# Interface replacements in a minibinder against an LprI-like protein

The target is the lysozyme inhibitor LprI-like N-terminal domain-containing protein.

Target sequence: MLLRRLVPGLLVLALAAPEAFAASDPIDPQKEYSPAYDACLNSGDAIKGVTVAMAGCTNEELQKQDARLNRAYKAVMARRSKAEQAKLRTVQRAWIKRRDAECQEDLTGGTIDMLNIGGCHLSMTTVRAVELERMAKKR

Starting binder sequence: MTDRAAFFFLMLSAFLTALRRGEATRDDAEVFRAWAERFQAENGIDPEDPEVRSLMAETDRFLAQ

All structures here are computational predictions, and every effect is calculated from the modelled interface rather than measured.

## Mutant 1: A14L

In the starting binder, which is the first reference, A14 on helix 1 only grazes target D113, M114 and I117. Replacing it with leucine is predicted to be strongly beneficial, and the mutant becomes the reference.

L14 packs against all three residues, probably filling space that a methyl group leaves empty. Elsewhere, binder R38 gains a salt bridge with target E60, while binder L10 loses its packing against target I117.

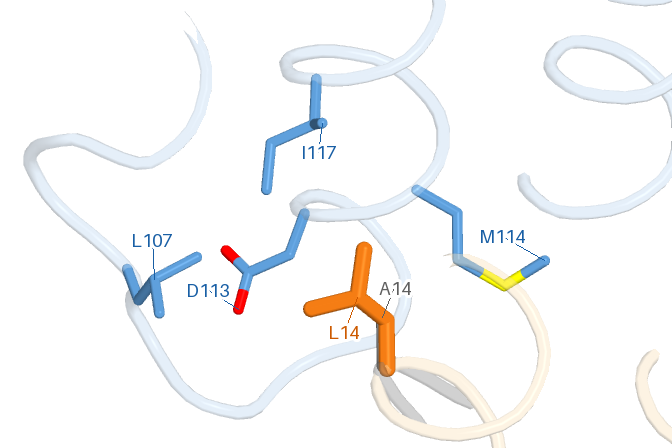
A14L beside target L107, D113, M114 and I117, with the old side chain in gray, the new one in orange and target residues in blue. Each close-up shows one of several predicted models, with close polar atoms joined by dashes; the description keeps to bonds found in a majority of the models.

## Mutant 2: V31W and E42T

On binder helix 2, V31 rests against target D45, V52 and A53, and E42 brushes target Q63. The pair of replacements is predicted to be strongly deleterious and is dropped.

W31 contacts target V52, A53 and G56, and T42 still brushes Q63, but binder F15 and F32 both lose their packing with V52. The bulky indole may disrupt this hydrophobic cluster, although neither replacement is tested alone.

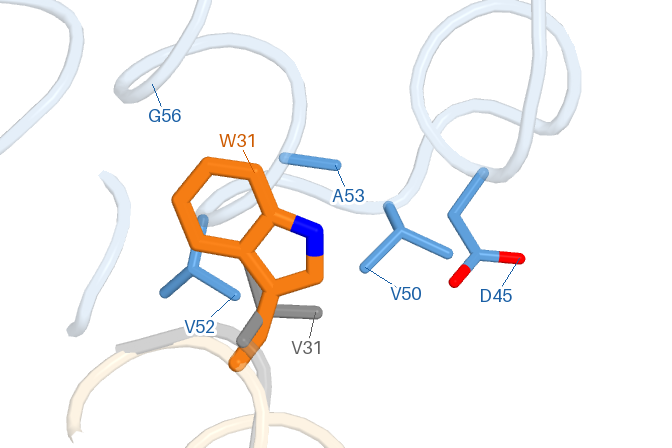
V31W with target D45, V50, V52, A53 and G56.

## Mutant 3: L14V and R38Y

Binder L14 lies against target D113, M114 and I117, while R38 on helix 2 pairs with target E60. The predicted effect of replacing both is neutral, so the reference stands.

V14 keeps D113 and M114 but loses I117, and Y38 hardly reaches E60. Binder F15 and D28 both gain packing with target T111, which may offset those losses.

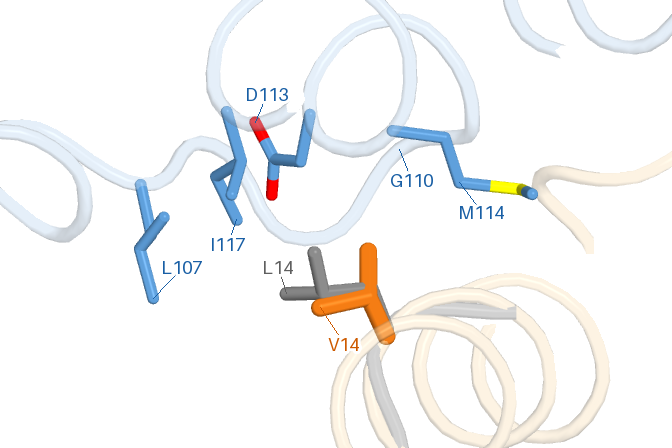
L14V with target L107, G110, D113, M114 and I117.

## Mutant 4: R38Y

Here tyrosine replaces binder R38, the salt-bridge partner of target E60, with L14 left in place. This is predicted to be strongly deleterious, and R38 stays.

Y38 cannot be placed reliably in the model. Losing the charge pair may contribute, but the same replacement is tolerated alongside L14V, and the contacts do not settle why.

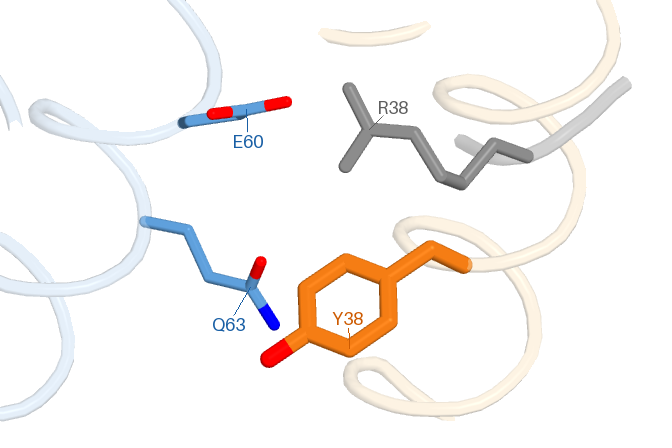
R38Y with target E60 and Q63.

## Mutant 5: R38A

Alanine removes both the reach and the charge that let binder R38 pair with target E60. It too is predicted to be strongly deleterious and is not kept.

The model again gives no dependable placement. Since both a small and a large uncharged residue fare poorly in this reference, loss of the arginine seems a likelier cause than crowding by tyrosine.

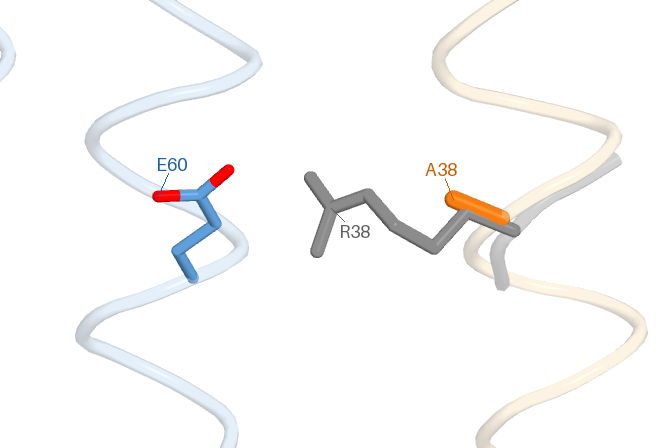
R38A with target E60.

## Mutant 6: L10A

L10 on binder helix 1 packs against target Q104. Shortening it to alanine is predicted to be strongly deleterious, so leucine remains.

A10 has no consistent contact with the target. The position probably needs a side chain long enough to span the gap and bury surface against Q104.

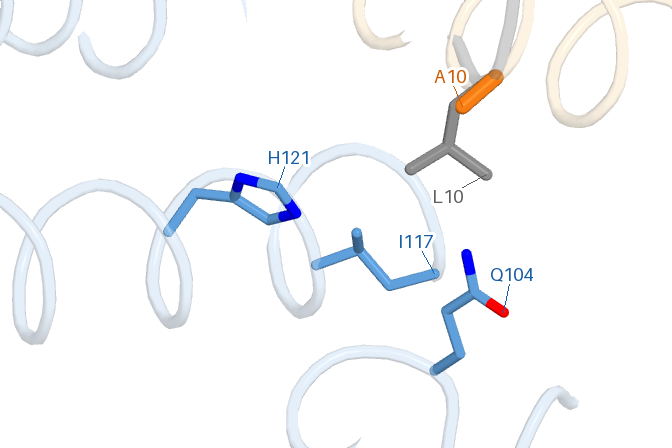
L10A with target Q104, I117 and H121.

## Mutant 7: R4L and E23R

R4 on binder helix 1 skims target L62, Q63 and D66, and E23 in the following loop lies against target G110. Together the replacements are predicted to be neutral, and neither is carried forward.

L4 makes only marginal contact with Q63 and D66. R23 keeps G110 and hydrogen-bonds to the backbone of target T108. Binder M1 also gains packing with target Y73, and binder T2 packs against and hydrogen-bonds to D66. These peripheral contacts may be too exposed to water to add much.

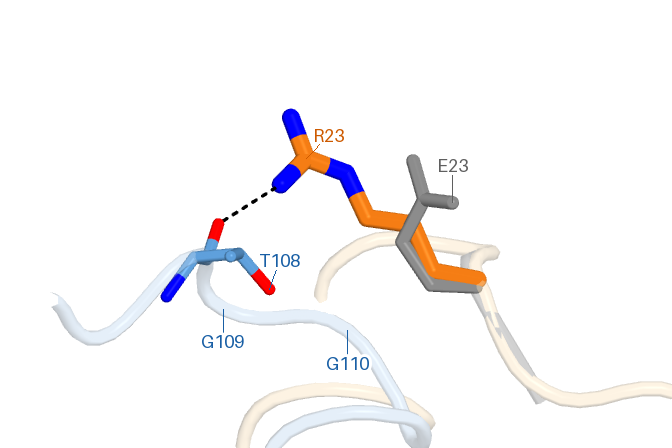
E23R with target T108, G109 and G110.

## Mutant 8: R21S

R21, late in binder helix 1, packs against G109 in a target loop and hydrogen-bonds to its backbone. Serine is predicted to be neutral here, leaving the reference unchanged.

S21 scarcely meets G109, but binder T17 now packs against it. Either the arginine's hydrogen bond is worth little, or the neighbouring threonine compensates.

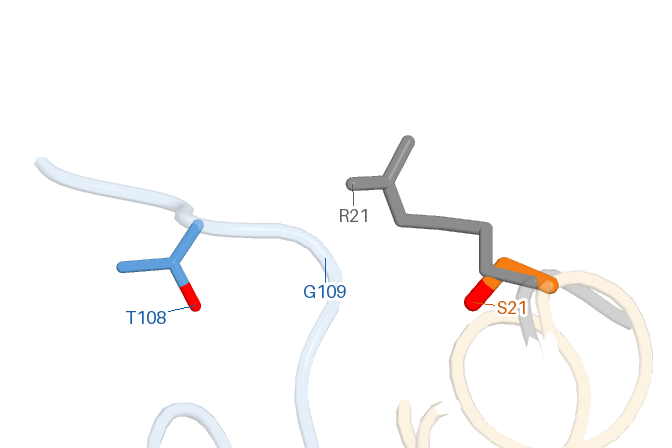
R21S with target T108 and G109.

## Mutant 9: A18L and R21Q

A18 on binder helix 1 sits against target G110 and T111, next to the contact between binder R21 and target G109. The double replacement is predicted to be strongly deleterious and is set aside.

Neither new side chain has a reliable modelled position. Because position 21 tolerates serine, suspicion falls on leucine crowding the target loop, but A18L is not isolated.

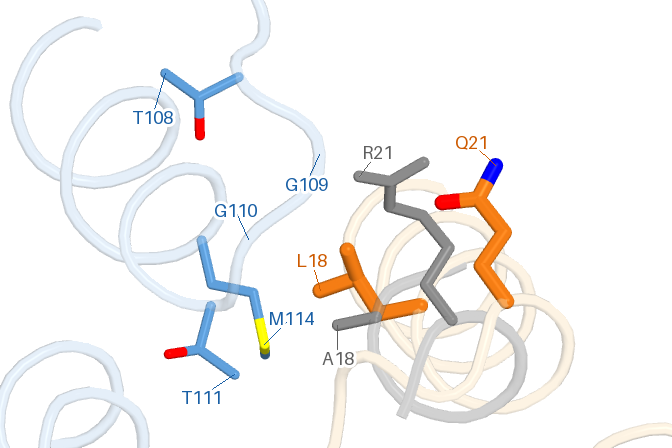
A18L and R21Q with target T108, G109, G110, T111 and M114.

## Mutant 10: D28E and E37R

On binder helix 2, D28 contacts target V52, while E37 has no regular partner on the target. This mutant is predicted to be neutral, and the reference is retained.

The longer E28 keeps V52 and adds packing and a hydrogen bond with target T111, which binder F15 now also contacts. R37 stays unengaged. The new hydrogen bond may only repay the cost of stripping water from the carboxylate.

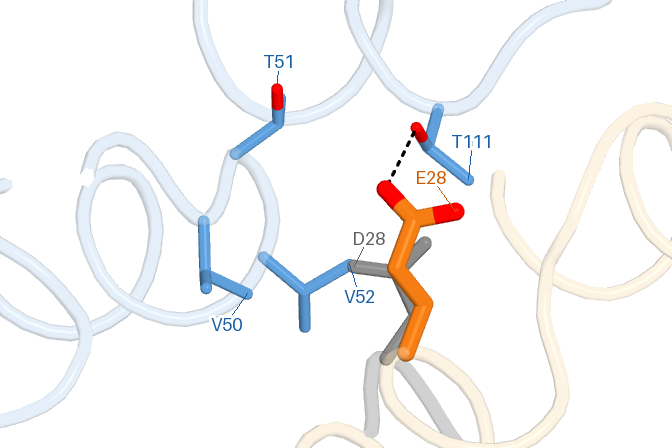
D28E with target V50, T51, V52 and T111.

## Mutant 11: D3S and F7Y

On binder helix 1, D3 forms a salt bridge with target R99 while lying near the like-charged target D66. Binder F7 nestles among target N59, L62, G118 and H121. The combination is predicted to be deleterious and is discarded.

S3 makes no lasting contact, Y7 keeps the phenylalanine's partners, and binder R4 gains a salt bridge with D66. The cost could come from losing the R99 pairing, from burying a hydroxyl group, or from both.

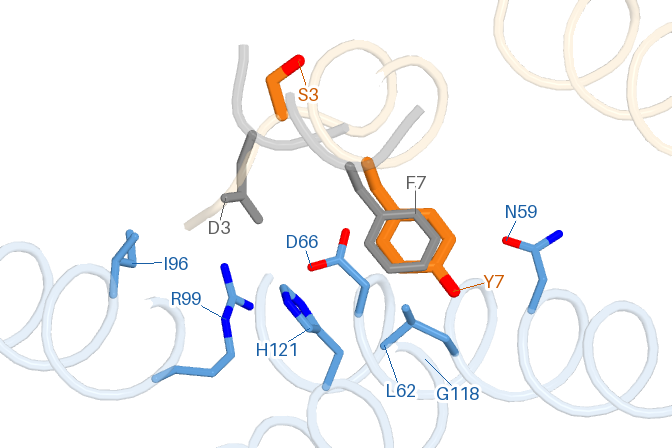
F7Y and D3S with target N59, L62, D66, I96, R99, G118 and H121.

## Mutant 12: F15Q

F15 on binder helix 1 spans target V52 and M114. Glutamine in its place is predicted to be strongly deleterious, so F15 is kept.

The placement of Q15 is too uncertain to read contacts from. A polar amide is presumably a poor substitute for an aromatic ring between two hydrophobic side chains.

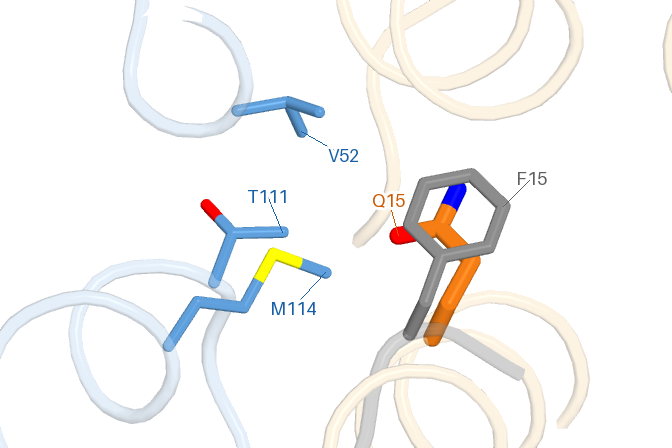
F15Q with target V52, T111 and M114.

## Mutant 13: R4M and A6R

Early in binder helix 1, R4 only skims target L62, Q63 and D66, and A6 has no persistent target contact. Replacing both is predicted to be beneficial, and this mutant, which retains A14L, becomes the reference.

M4 packs against all three residues. R6 forms a salt bridge with target D100, though it also approaches the positive target R99. Binder M11 and F39 gain packing with target N59 and Q63, respectively. Both the flexible nonpolar methionine and the new charge pair plausibly help, but their shares cannot be separated.

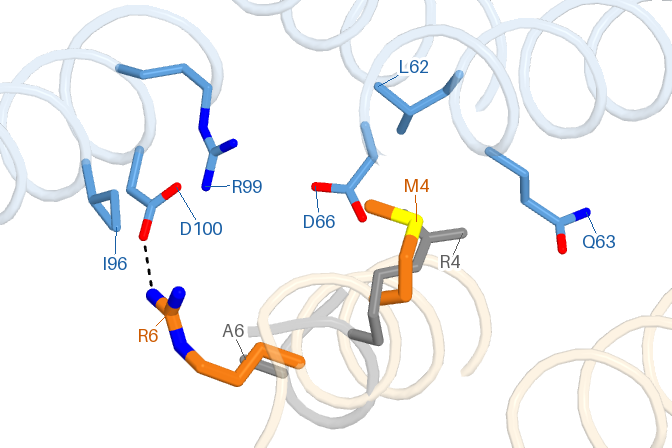
R4M and A6R with target L62, Q63, D66, I96, R99 and D100.

## Mutant 14: M11V

In the new reference, M11 on binder helix 1 packs against target N59 and M114. The change to valine is predicted to be deleterious and is not adopted.

V11 retains only faint contact with either residue. Its short, branched side chain probably lacks methionine's reach, and it is also less suited to a helix.

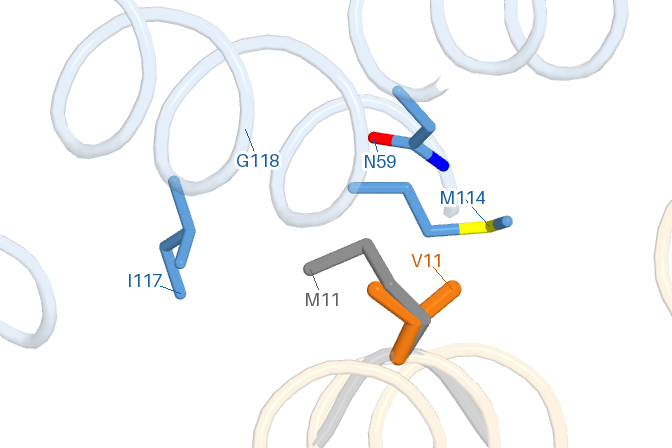
M11V with target N59, M114, I117 and G118.

## Mutant 15: D27R and L55G

Neither D27 on binder helix 2 nor L55 on helix 3 contacts the target consistently. The two replacements are predicted to be beneficial together, and both enter the reference.

R27 forms a salt bridge with target D45 and packs against target V50. G55 remains without a target partner, and binder M11 loses its packing with target N59. Turning a negative charge positive near D45 is the more apparent explanation, though an indirect effect of L55G is not excluded.

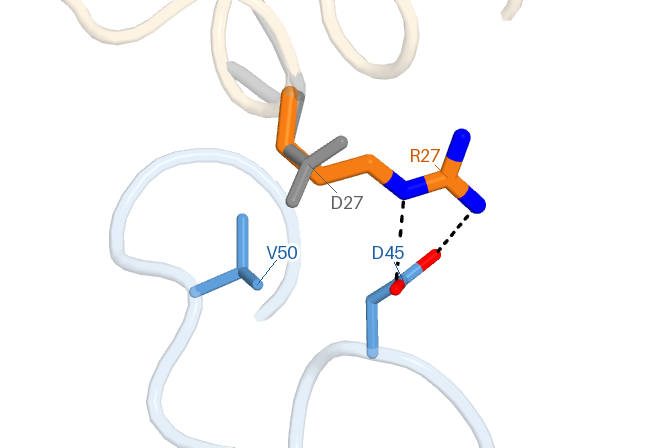
D27R with target D45 and V50.

## Mutant 16: F7R

Binder F7 occupies the site lined by target N59, L62, G118 and H121. Arginine at this position is predicted to be deleterious, so the reference keeps F7.

R7 hydrogen-bonds to N59 and H121 and packs against L62, G118 and H121. Binder R6 is no longer close to target R99, and binder R21 loses its hydrogen bond to target G109. The new polar contacts apparently do not make up for removing the ring and partly burying a charge.

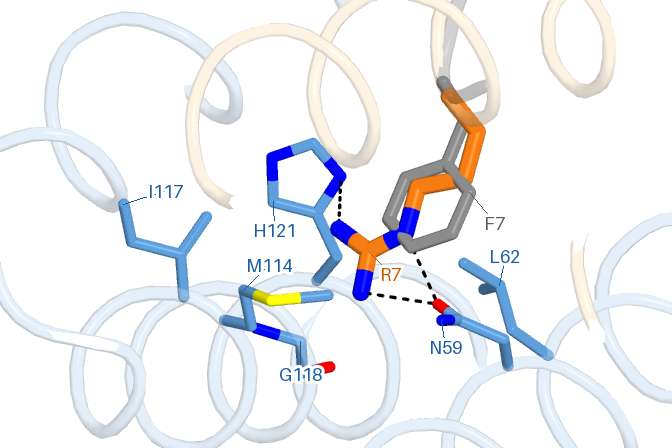
F7R with target N59, L62, M114, I117, G118 and H121.

## Final design

The best design overall is mutant 15, carrying R4M, A6R, A14L, D27R and L55G. Relative to the start, this set is predicted to be strongly beneficial, and its interface is modelled with confidence.

Final binder sequence: MTDMARFFFLMLSLFLTALRRGEATRRDAEVFRAWAERFQAENGIDPEDPEVRSGMAETDRFLAQ

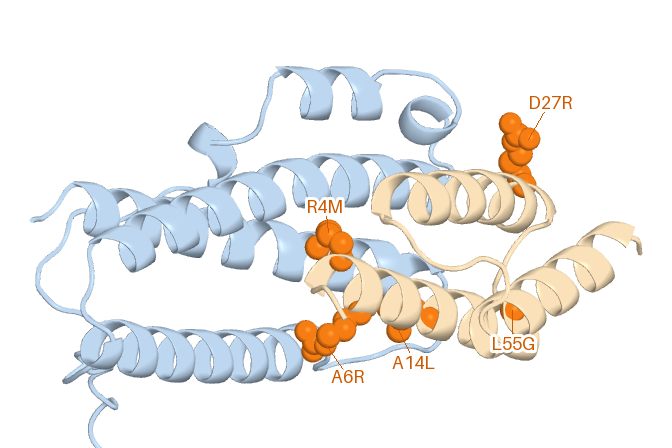
The final complex, with the target in pale blue, the binder in pale orange and side chains that differ from the start as orange spheres.

## What the predictions favor for this target

The predictions favor a hydrophobic face on binder helix 1. It places F7 among target N59, L62, G118 and H121, L10 against target Q104, and M11, L14 and F15 around target M114. Leucine in place of alanine at 14 is the clearest single gain. On helix 2, binder V31 and F32 join F15 around target V52.

Around this core, the favored designs pair opposite charges: binder D3 with target R99, binder R6 with target D100, and binder R27 with target D45. Methionine at binder position 4 adds packing, with support from a paired replacement only. Arginine is the safer choice at 38, although its bridge to target E60 is not among the final contacts. Binder positions 21, 23, 28 and 37 appear more permissive.

The predictions disfavor shortening binder L10 or M11 and putting polar or charged residues in place of F7 or F15. Paired replacements also suggest keeping positions 18 and 31 small. Extra hydrogen bonds alone bring no dependable predicted gain, so preserving the close nonpolar fit comes first.